User: What is the target, and where does the nanobody sit on it?

Expert: It is a bacterial TipAS antibiotic-recognition domain-containing protein. The modelled site is a helical surface mixing hydrophobic and charged side chains. All structures and outcomes here are predictions, untested by experiment.

User: Here are the sequences, numbered sequentially along each chain rather than by an antibody scheme.

Target: MSAVKYKQYFQMMIEQNKVLFAEFAKAHEQYQADPSKHEQEFNQLGSQVTEEVRNWDRRLCSAMGRGQFSQYSQNLSEKFWGEIRKLFPLIDQVGVIKK

Starting nanobody: EVQLVESGGGLVQPGGSLRLSCAASGRTFRIIEMAWYRQAPGKGRELVAGITRDGIIDYADSVKGRFTISRDNAKNTLYLQMNSLRPEDTAVYYCAALVLYTGGSPSEPPGLSFYWGQGTLVTVSS

Predicted structure:
């Protein structure tokens, strides 16, 4: 069932990247409390997390859609990102890494 | 080092009710999300209901309106109130938690991981 599949992929992604997501969870919490002080670490770790999420999103859509970007695949991607946003509400604020 | 222990399973007639509990123990962790899963004989494990730290709740379509998930953060305890039980609800019910483990020693890195309880059997049969 498609609903089970996007949650399976979310769990596998976390389990295969435990340290990265733990470090980002800490940075995310610190950024939420004091954005100006923690922006650089948030964006540095957040870029790595976002890249990993995009990789797993592509894997999910490829496994289910057989190469088509159908409404069905778009709905799965939205639900998959929904799980990430429940965990990291500020993830869409991950921006350009400051130089 | 996080332990999840379920309780409250048993045998109940169709139409009956049960309340499951899951107690989390340990000191070097923070629970991010908790959920109930179930596994019927010969089937895969499926989500029943989940609840985040912020109180966002998600139910499987098959249990919506009959089951209620709740969480007591002070006691680190998750509950599942199951009403209007049906034979197809028969399964082993597992508590799961997404846990931020902070490590108890300098040599142990932090980790974000899923932890599972041992399961509690719910049988719905006349």
């Amino acid at each position: 069932m498609s609903a089970v599949k996007y949650k399976q992929y979310f769990q596998m992604m976390i389990e295969q990247n435990k340290v990265l997501f733990a470090e980002f969870a800490k940075a995310h919490e610190q950024y939420q409390a004091d954005p100006s002080k923690h922006e650089q670490e948030f964006n540095q770790l957040g870029s790595q997390v976002t890249e990993e999420v995009r990789n797993w999103d592509r894997r999910l859509c490829s496994a289910m859609g057989r190469g088509q970007f159908s409404q069905y695949s778009q709905n799965l991607s939205e639900k998959f990102w929904g799980e990430i946003r429940k965990l990291f509400p500020l993830i869409d604020q991950v921006g350009v890494i400051k130089k | 080092e996080v332990q999840l222990v379920e309780s409250g399973g048993g045998l109940v007639q169709p139409g009956g009710s049960l309340r499951l509990s899951c107690a989390a123990s340990g000191r070097t962790f923070r629970i991010i999300e908790m959920a109930w899963y179930r596994q019927a004989p010969g089937k895969g494990r499926e989500l029943v209901a989940g609840i985040t730290r912020d109180g966002i709740i998600d139910y499987a379509d098959s249990v919506k309106g009959r089951f209620t998930i709740s969480r007591d953060n002070a006691k680190n305890t998750l509950y599942l109130q199951m009403n209007s039980l049906r034979p197809e609800d028969t399964a082993v019910y597992y508590c799961a938690a997404l846990v931020l483990y902070t490590g108890g020693s300098p040599s142990e890195p932090p980790g974000l991981s899923f932890y599972w309880g041992q399961g509690t059997l719910v049988t719905v049969s006349s």

What does I56Y+L112E+F114S do to the nanobody?

Expert: I56 in CDR2 has no stable contact. In CDR3, L112 rests on target I14, F21 and A22, while F114 lies against target F10, Q11, I14 and E15. Their backbones hydrogen-bond to target K18 and E15, respectively. Predicted affinity decreases sharply from the start, and no reliable pose emerges. Putting a charge on a hydrophobic patch while removing a ring is probably costly, though the swaps are not separated.

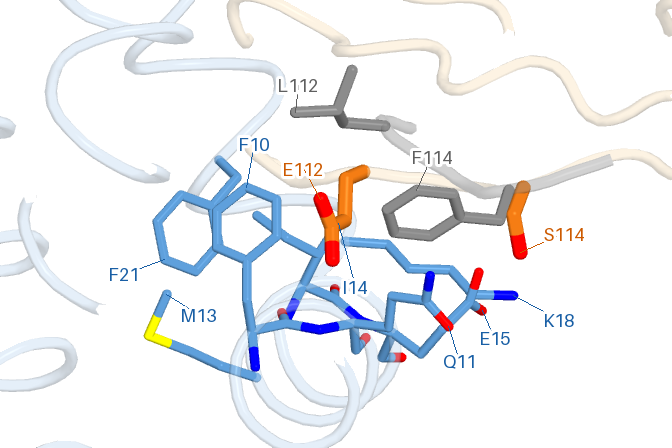
L112E+F114S overlaid on the earlier pose near target F10, I14 and F21, with old side chains gray, new ones orange and target residues blue. The close-ups each come from a single predicted structure, whose polar contacts are dashed; only those that persist from model to model count as bonds in the text.

User: What about L98V?

Expert: L98 in CDR3 touches target L87. The swap brings a large decrease in predicted affinity, leaving the binder's placement uncertain. Valine is shorter and may fail to reach that hydrophobic partner.

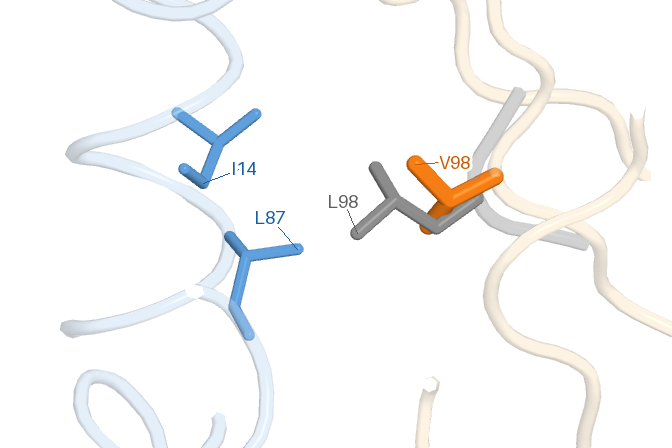
L98V overlaid on the earlier pose beside target I14 and L87.

User: And T28I?

Expert: T28 in CDR1 makes no consistent contact. Predicted affinity increases, making this the best design so far. Isoleucine finds no steady partner either, but binder E33 gains a salt bridge to target K86. The effect may be indirect, through the loop's shape.

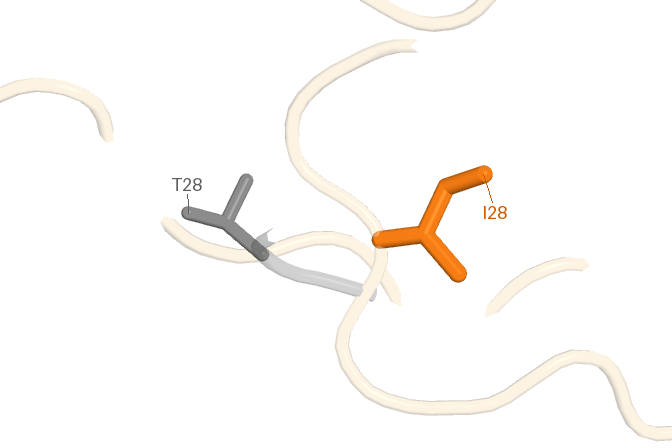
T28I, with no target residue near enough to draw.

User: With T28I kept, what does F29K+L98V+F114Q do?

Expert: F29 in CDR1 has no regular partner, L98 meets target L87, and F114 covers the patch around target I14. Predicted affinity decreases steeply, with no dependable pose. L98V is damaging alone and could account for this, so the other swaps are hard to judge.

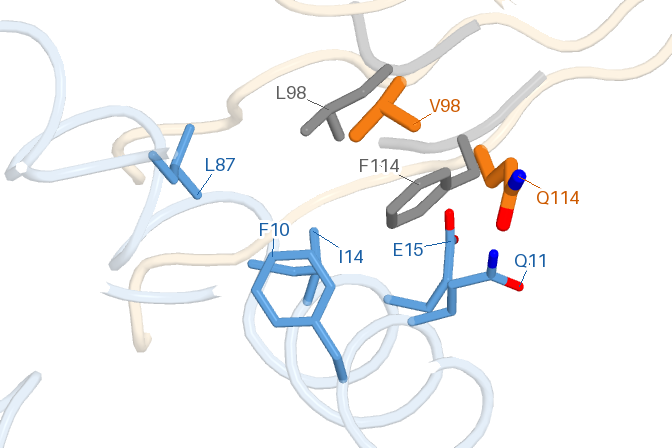
L98V+F114Q overlaid on the earlier pose near target F10, I14 and L87.

User: How does I32S fare?

Expert: I32 in CDR1 also leans on target L87. There is a large decrease in predicted affinity, and the complex cannot be placed reliably. Small, polar serine probably leaves that leucine without enough hydrophobic cover.

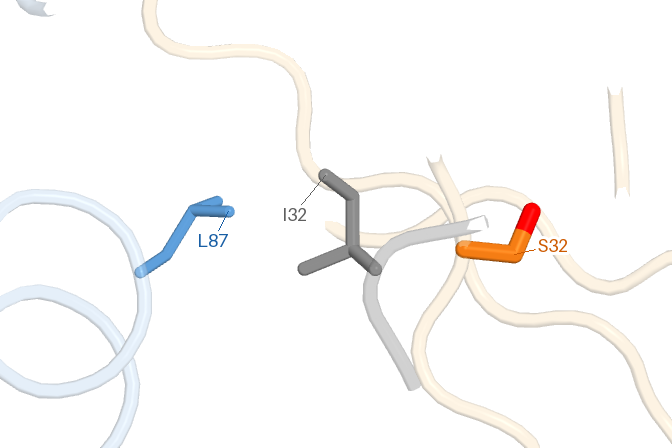
I32S overlaid on the earlier pose beside target L87.

User: What happens with R30K+L98F+S113T?

Expert: R30 in CDR1 forms a salt bridge with target E29, and L98 contacts target L87. S113 in CDR3 hydrogen-bonds to target E15 and touches target K18. Predicted affinity decreases greatly. The new contacts are uncertain; phenylalanine might crowd its neighbours, but any of the swaps could contribute.

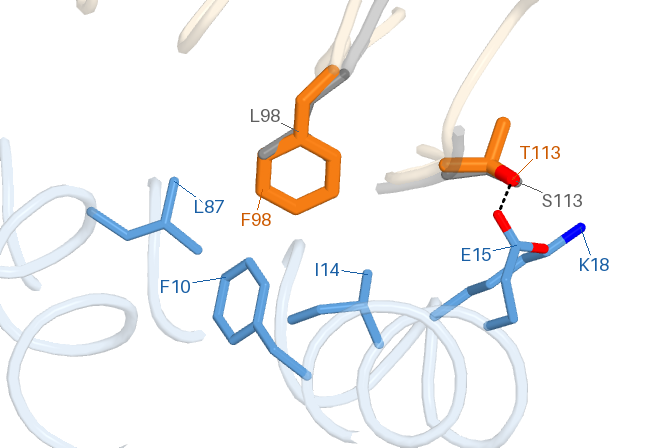
L98F+S113T near target E15, K18 and L87.

User: And I32L+L100I+G104S?

Expert: I32 sits against target L87. In CDR3, L100 touches target A22 and G104 has no stable contact. Predicted affinity increases greatly, and this becomes the best design so far. L32 only grazes target A25 and L87, while I100 brushes target A22, A25 and K26. Elsewhere, binder F29 now meets target K26, and binder T52 and I56 settle against target K86. Reshaped hydrophobic side chains may let the loops seat better, but no single swap can take the credit.

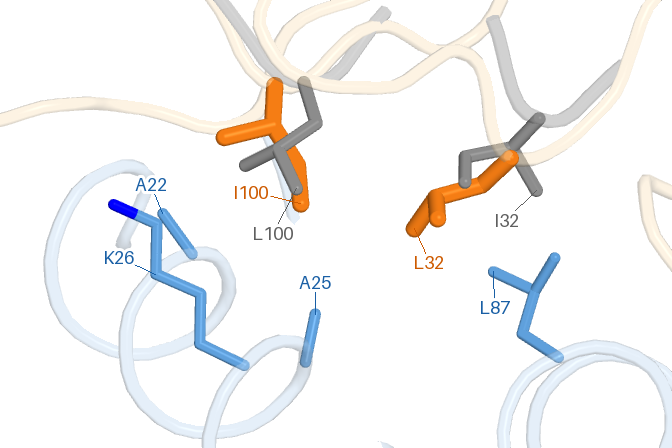
I32L+L100I beside target A22, A25, K26 and L87.

User: Carrying those forward too, what does R30S do?

Expert: R30 still pairs with target E29. This variant shows a steep decrease in predicted affinity and has no trustworthy pose. Serine lacks the reach and positive charge for that salt bridge, which likely explains the loss.

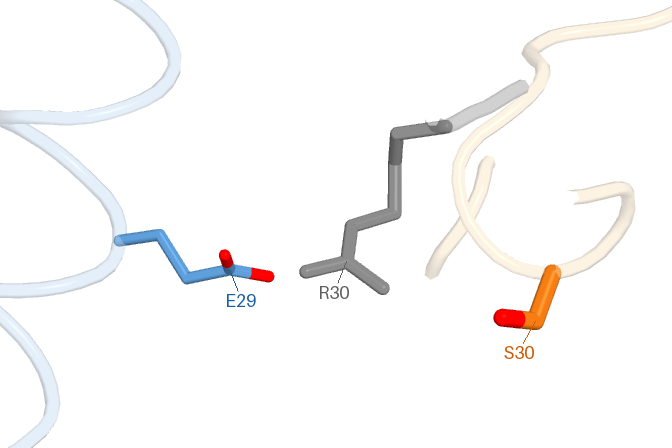
R30S overlaid on the earlier pose near target E29.

User: What about P109S+L112F+F114Y?

Expert: P109 in CDR3 rests on target V19, while L112 and F114 flank target I14. Predicted affinity decreases sharply. S109 retains its contact, and F112 keeps the hydrophobic partners but loses the backbone hydrogen bond to target K18. Y114 keeps its backbone bond but packs only against target Q11. Binder I100 and P110 gain contact with target A25 and A22, respectively. The larger rings may shift CDR3 out of its close fit.

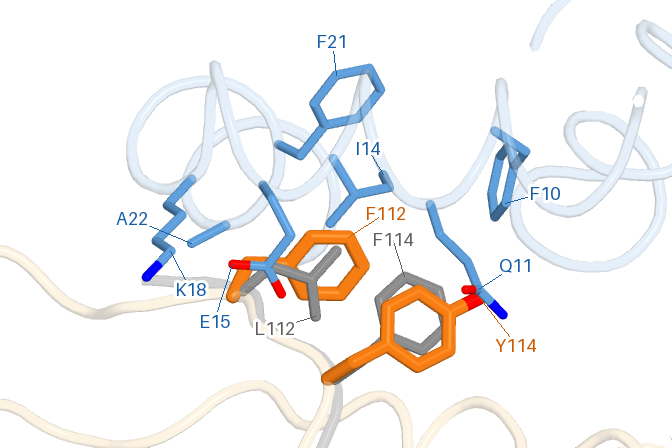
L112F+F114Y near target Q11, I14, K18 and F21.

User: How about E33D+T52E+R53N?

Expert: E33 in CDR1 bridges to target K86, though it lies near the like-charged target E83. In CDR2, T52 touches target K86 and R53 forms a salt bridge with target E29. A large decrease in predicted affinity follows, without a credible pose. Removing a positive charge and adding a negative one may suit these acidic neighbours poorly.

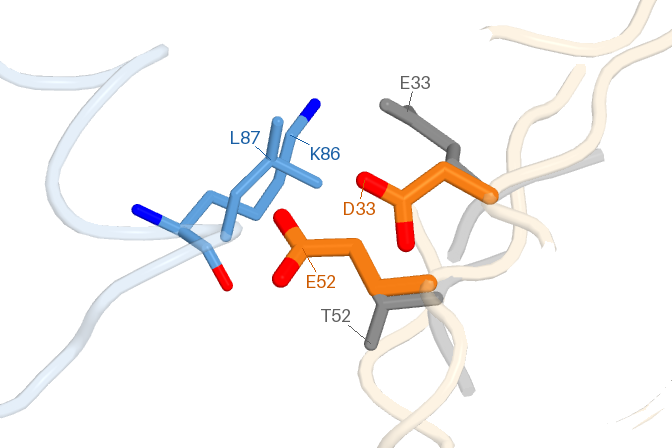
E33D+T52E overlaid on the earlier pose beside target K86 and L87.

User: And F29R+P110E+L112N?

Expert: F29 lies on target K26, P110 in CDR3 skims target V19, A22 and K26, and L112 covers target I14, F21 and A22. Predicted affinity decreases heavily, and the pose is unresolved. Polar asparagine on a hydrophobic patch is one plausible cause, and arginine beside a lysine is another.

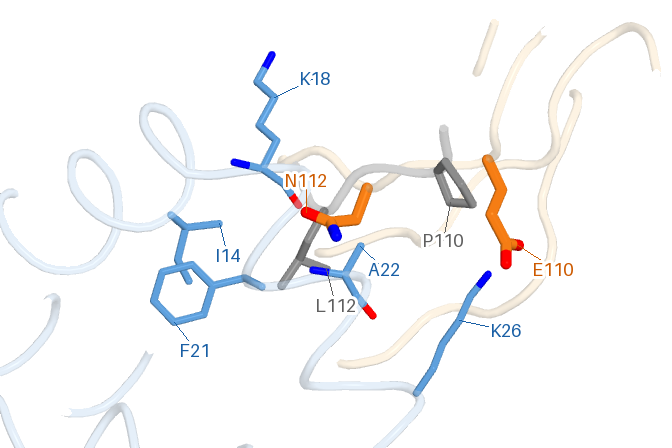
P110E+L112N overlaid on the earlier pose near target I14, F21, A22 and K26.

User: What does P109W do?

Expert: P109 contacts target V19. With tryptophan, predicted affinity decreases. Despite its size, the new ring only brushes target V19 and E23. Compact proline may fit better while also restraining the loop.

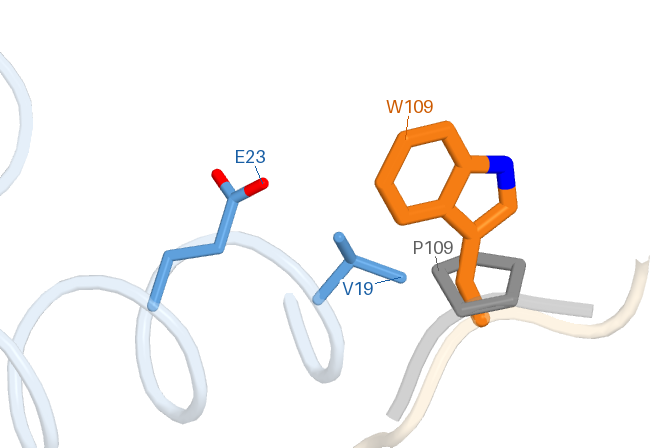
P109W beside target V19 and E23.

User: What about R30K+Y101H+P109S?

Expert: R30 pairs with target E29, Y101 in CDR3 grazes target K18, and P109 meets target V19. The result is a decrease in predicted affinity. K30 preserves the salt bridge and S109 the packing, while H101 has no steady partner. These small contact changes do not clearly explain the loss.

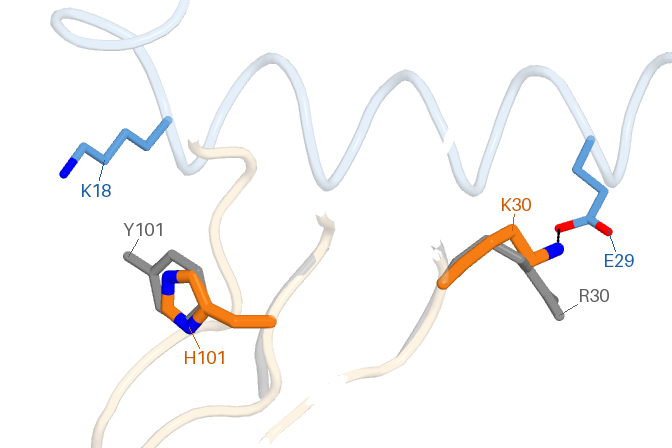
R30K+Y101H near target K18 and E29.

User: And L112F alone?

Expert: L112 nestles against target I14, F21 and A22, with its backbone bonded to target K18. Predicted affinity decreases sharply, and no reliable pose remains. Phenylalanine is also hydrophobic, so shape or size is the likely problem. This swap could also explain the loss with P109S+L112F+F114Y.

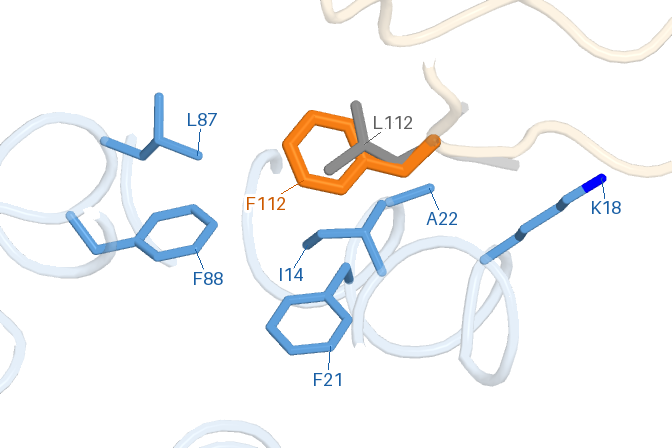
L112F among target I14, K18, F21, A22, L87 and F88.

User: How does E33M fare?

Expert: E33 lies near both target K86 and target E83. Predicted affinity is essentially unchanged, and the swap is not kept. M33 lightly touches target L87, while binder D58 takes up a salt bridge with target K86. That replacement, along with relief of charge repulsion, may offset the lost bridge.

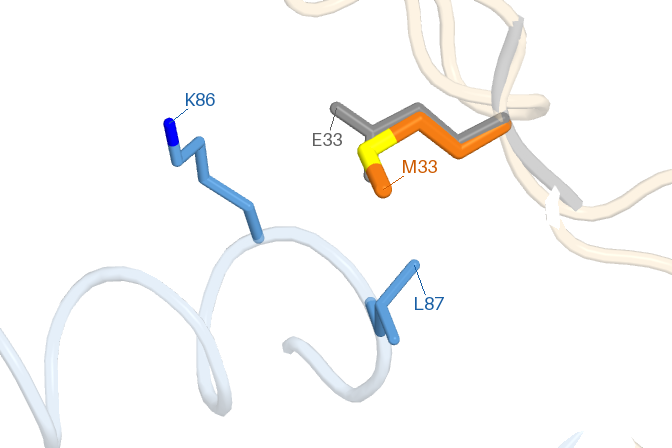
E33M beside target K86 and L87.

User: What about F114W?

Expert: F114 spreads over target F10, Q11, I14 and E15. Predicted affinity holds about level, so phenylalanine stays. W114 retains the backbone bond to target E15 but packs only against target Q11. Why the narrower contact costs so little is unclear.

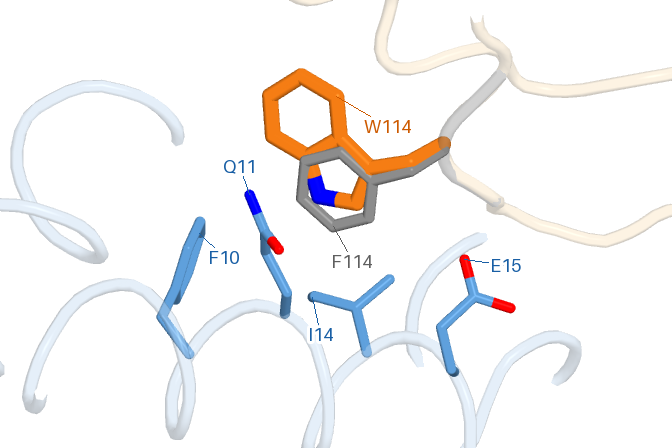
F114W near target F10, Q11, I14 and E15.

User: And S113Y?

Expert: S113 hydrogen-bonds to target E15 and rests against target K18. Here predicted affinity decreases. Tyrosine still touches the lysine but loses the hydrogen bond. Binder F114 also loses its backbone bond to target E15, and binder P109 leaves target V19, suggesting that the bulky ring displaces the loop.

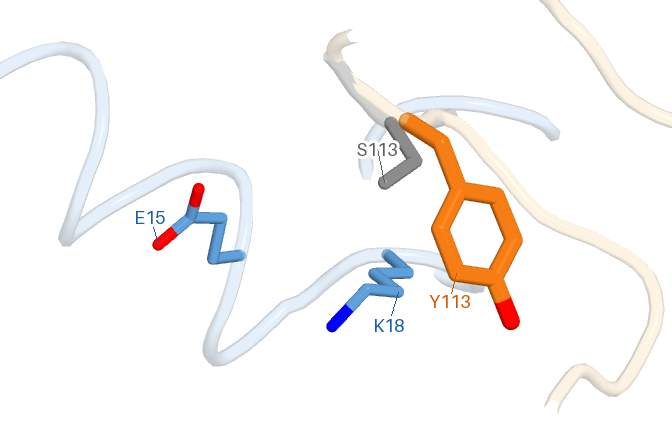
S113Y beside target E15 and K18.

User: What does L98I+Y101F+F114S do?

Expert: L98 meets target L87, Y101 skims target K18, and F114 covers the patch around target I14. Predicted affinity decreases. I98 reaches target F10 as well as L87, and F101 sits more firmly on target K18. S114 keeps only the backbone bond, and binder I56 loses contact with target K86. Losing the ring at 114 may outweigh the added packing, though this variant does not isolate it.

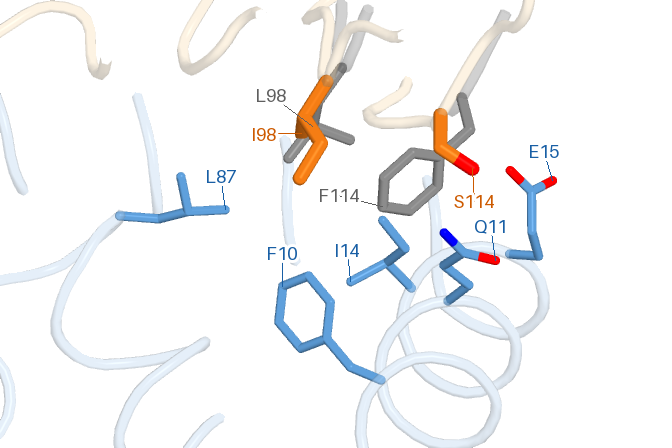
L98I+F114S near target F10, I14, E15 and L87.

User: Which design is best overall?

Expert: It is T28I+I32L+L100I+G104S, with a confidently modelled interface and a large increase in predicted affinity over the start.

Its sequence: EVQLVESGGGLVQPGGSLRLSCAASGRIFRILEMAWYRQAPGKGRELVAGITRDGIIDYADSVKGRFTISRDNAKNTLYLQMNSLRPEDTAVYYCAALVIYTGSSPSEPPGLSFYWGQGTLVTVSS

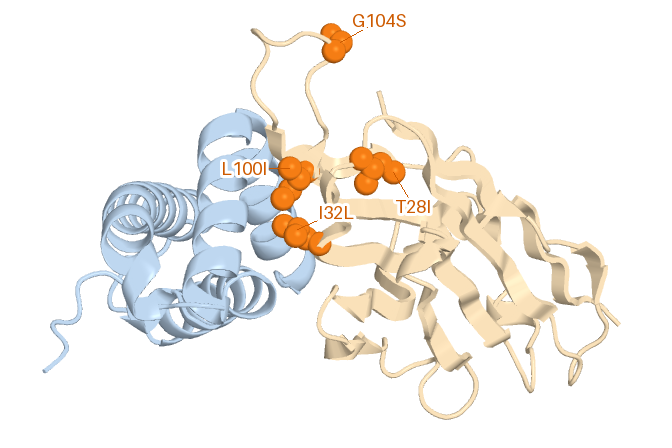
The whole final complex, with the target pale blue, the binder pale orange and side chains that differ from the start as orange spheres.

User: What does this target want from a binder?

Expert: The predictions favor a CDR3 fitted closely to the helix carrying target I14, E15, K18 and F21. On the binder, that means leucine at 112, a small hydrogen-bonding serine at 113, and phenylalanine or tryptophan at 114, with the backbone hydrogen bonds intact. Binder P109 suits target V19, and leucines at binder 32 and 98 suit target L87.

Around that core, they favor positive residues at binder 30 and probably 53, facing target E29. Binder F29 rests on target K26, and binder E33, T52 and I56 surround target K86, although methionine is tolerated at 33.

They argue against serine at binder 30 or 32, valine at 98, and bulky rings at 109, 112 or 113. Polar replacements at 112 and nonaromatic ones at 114 also look unfavorable, though that evidence comes only from combined swaps.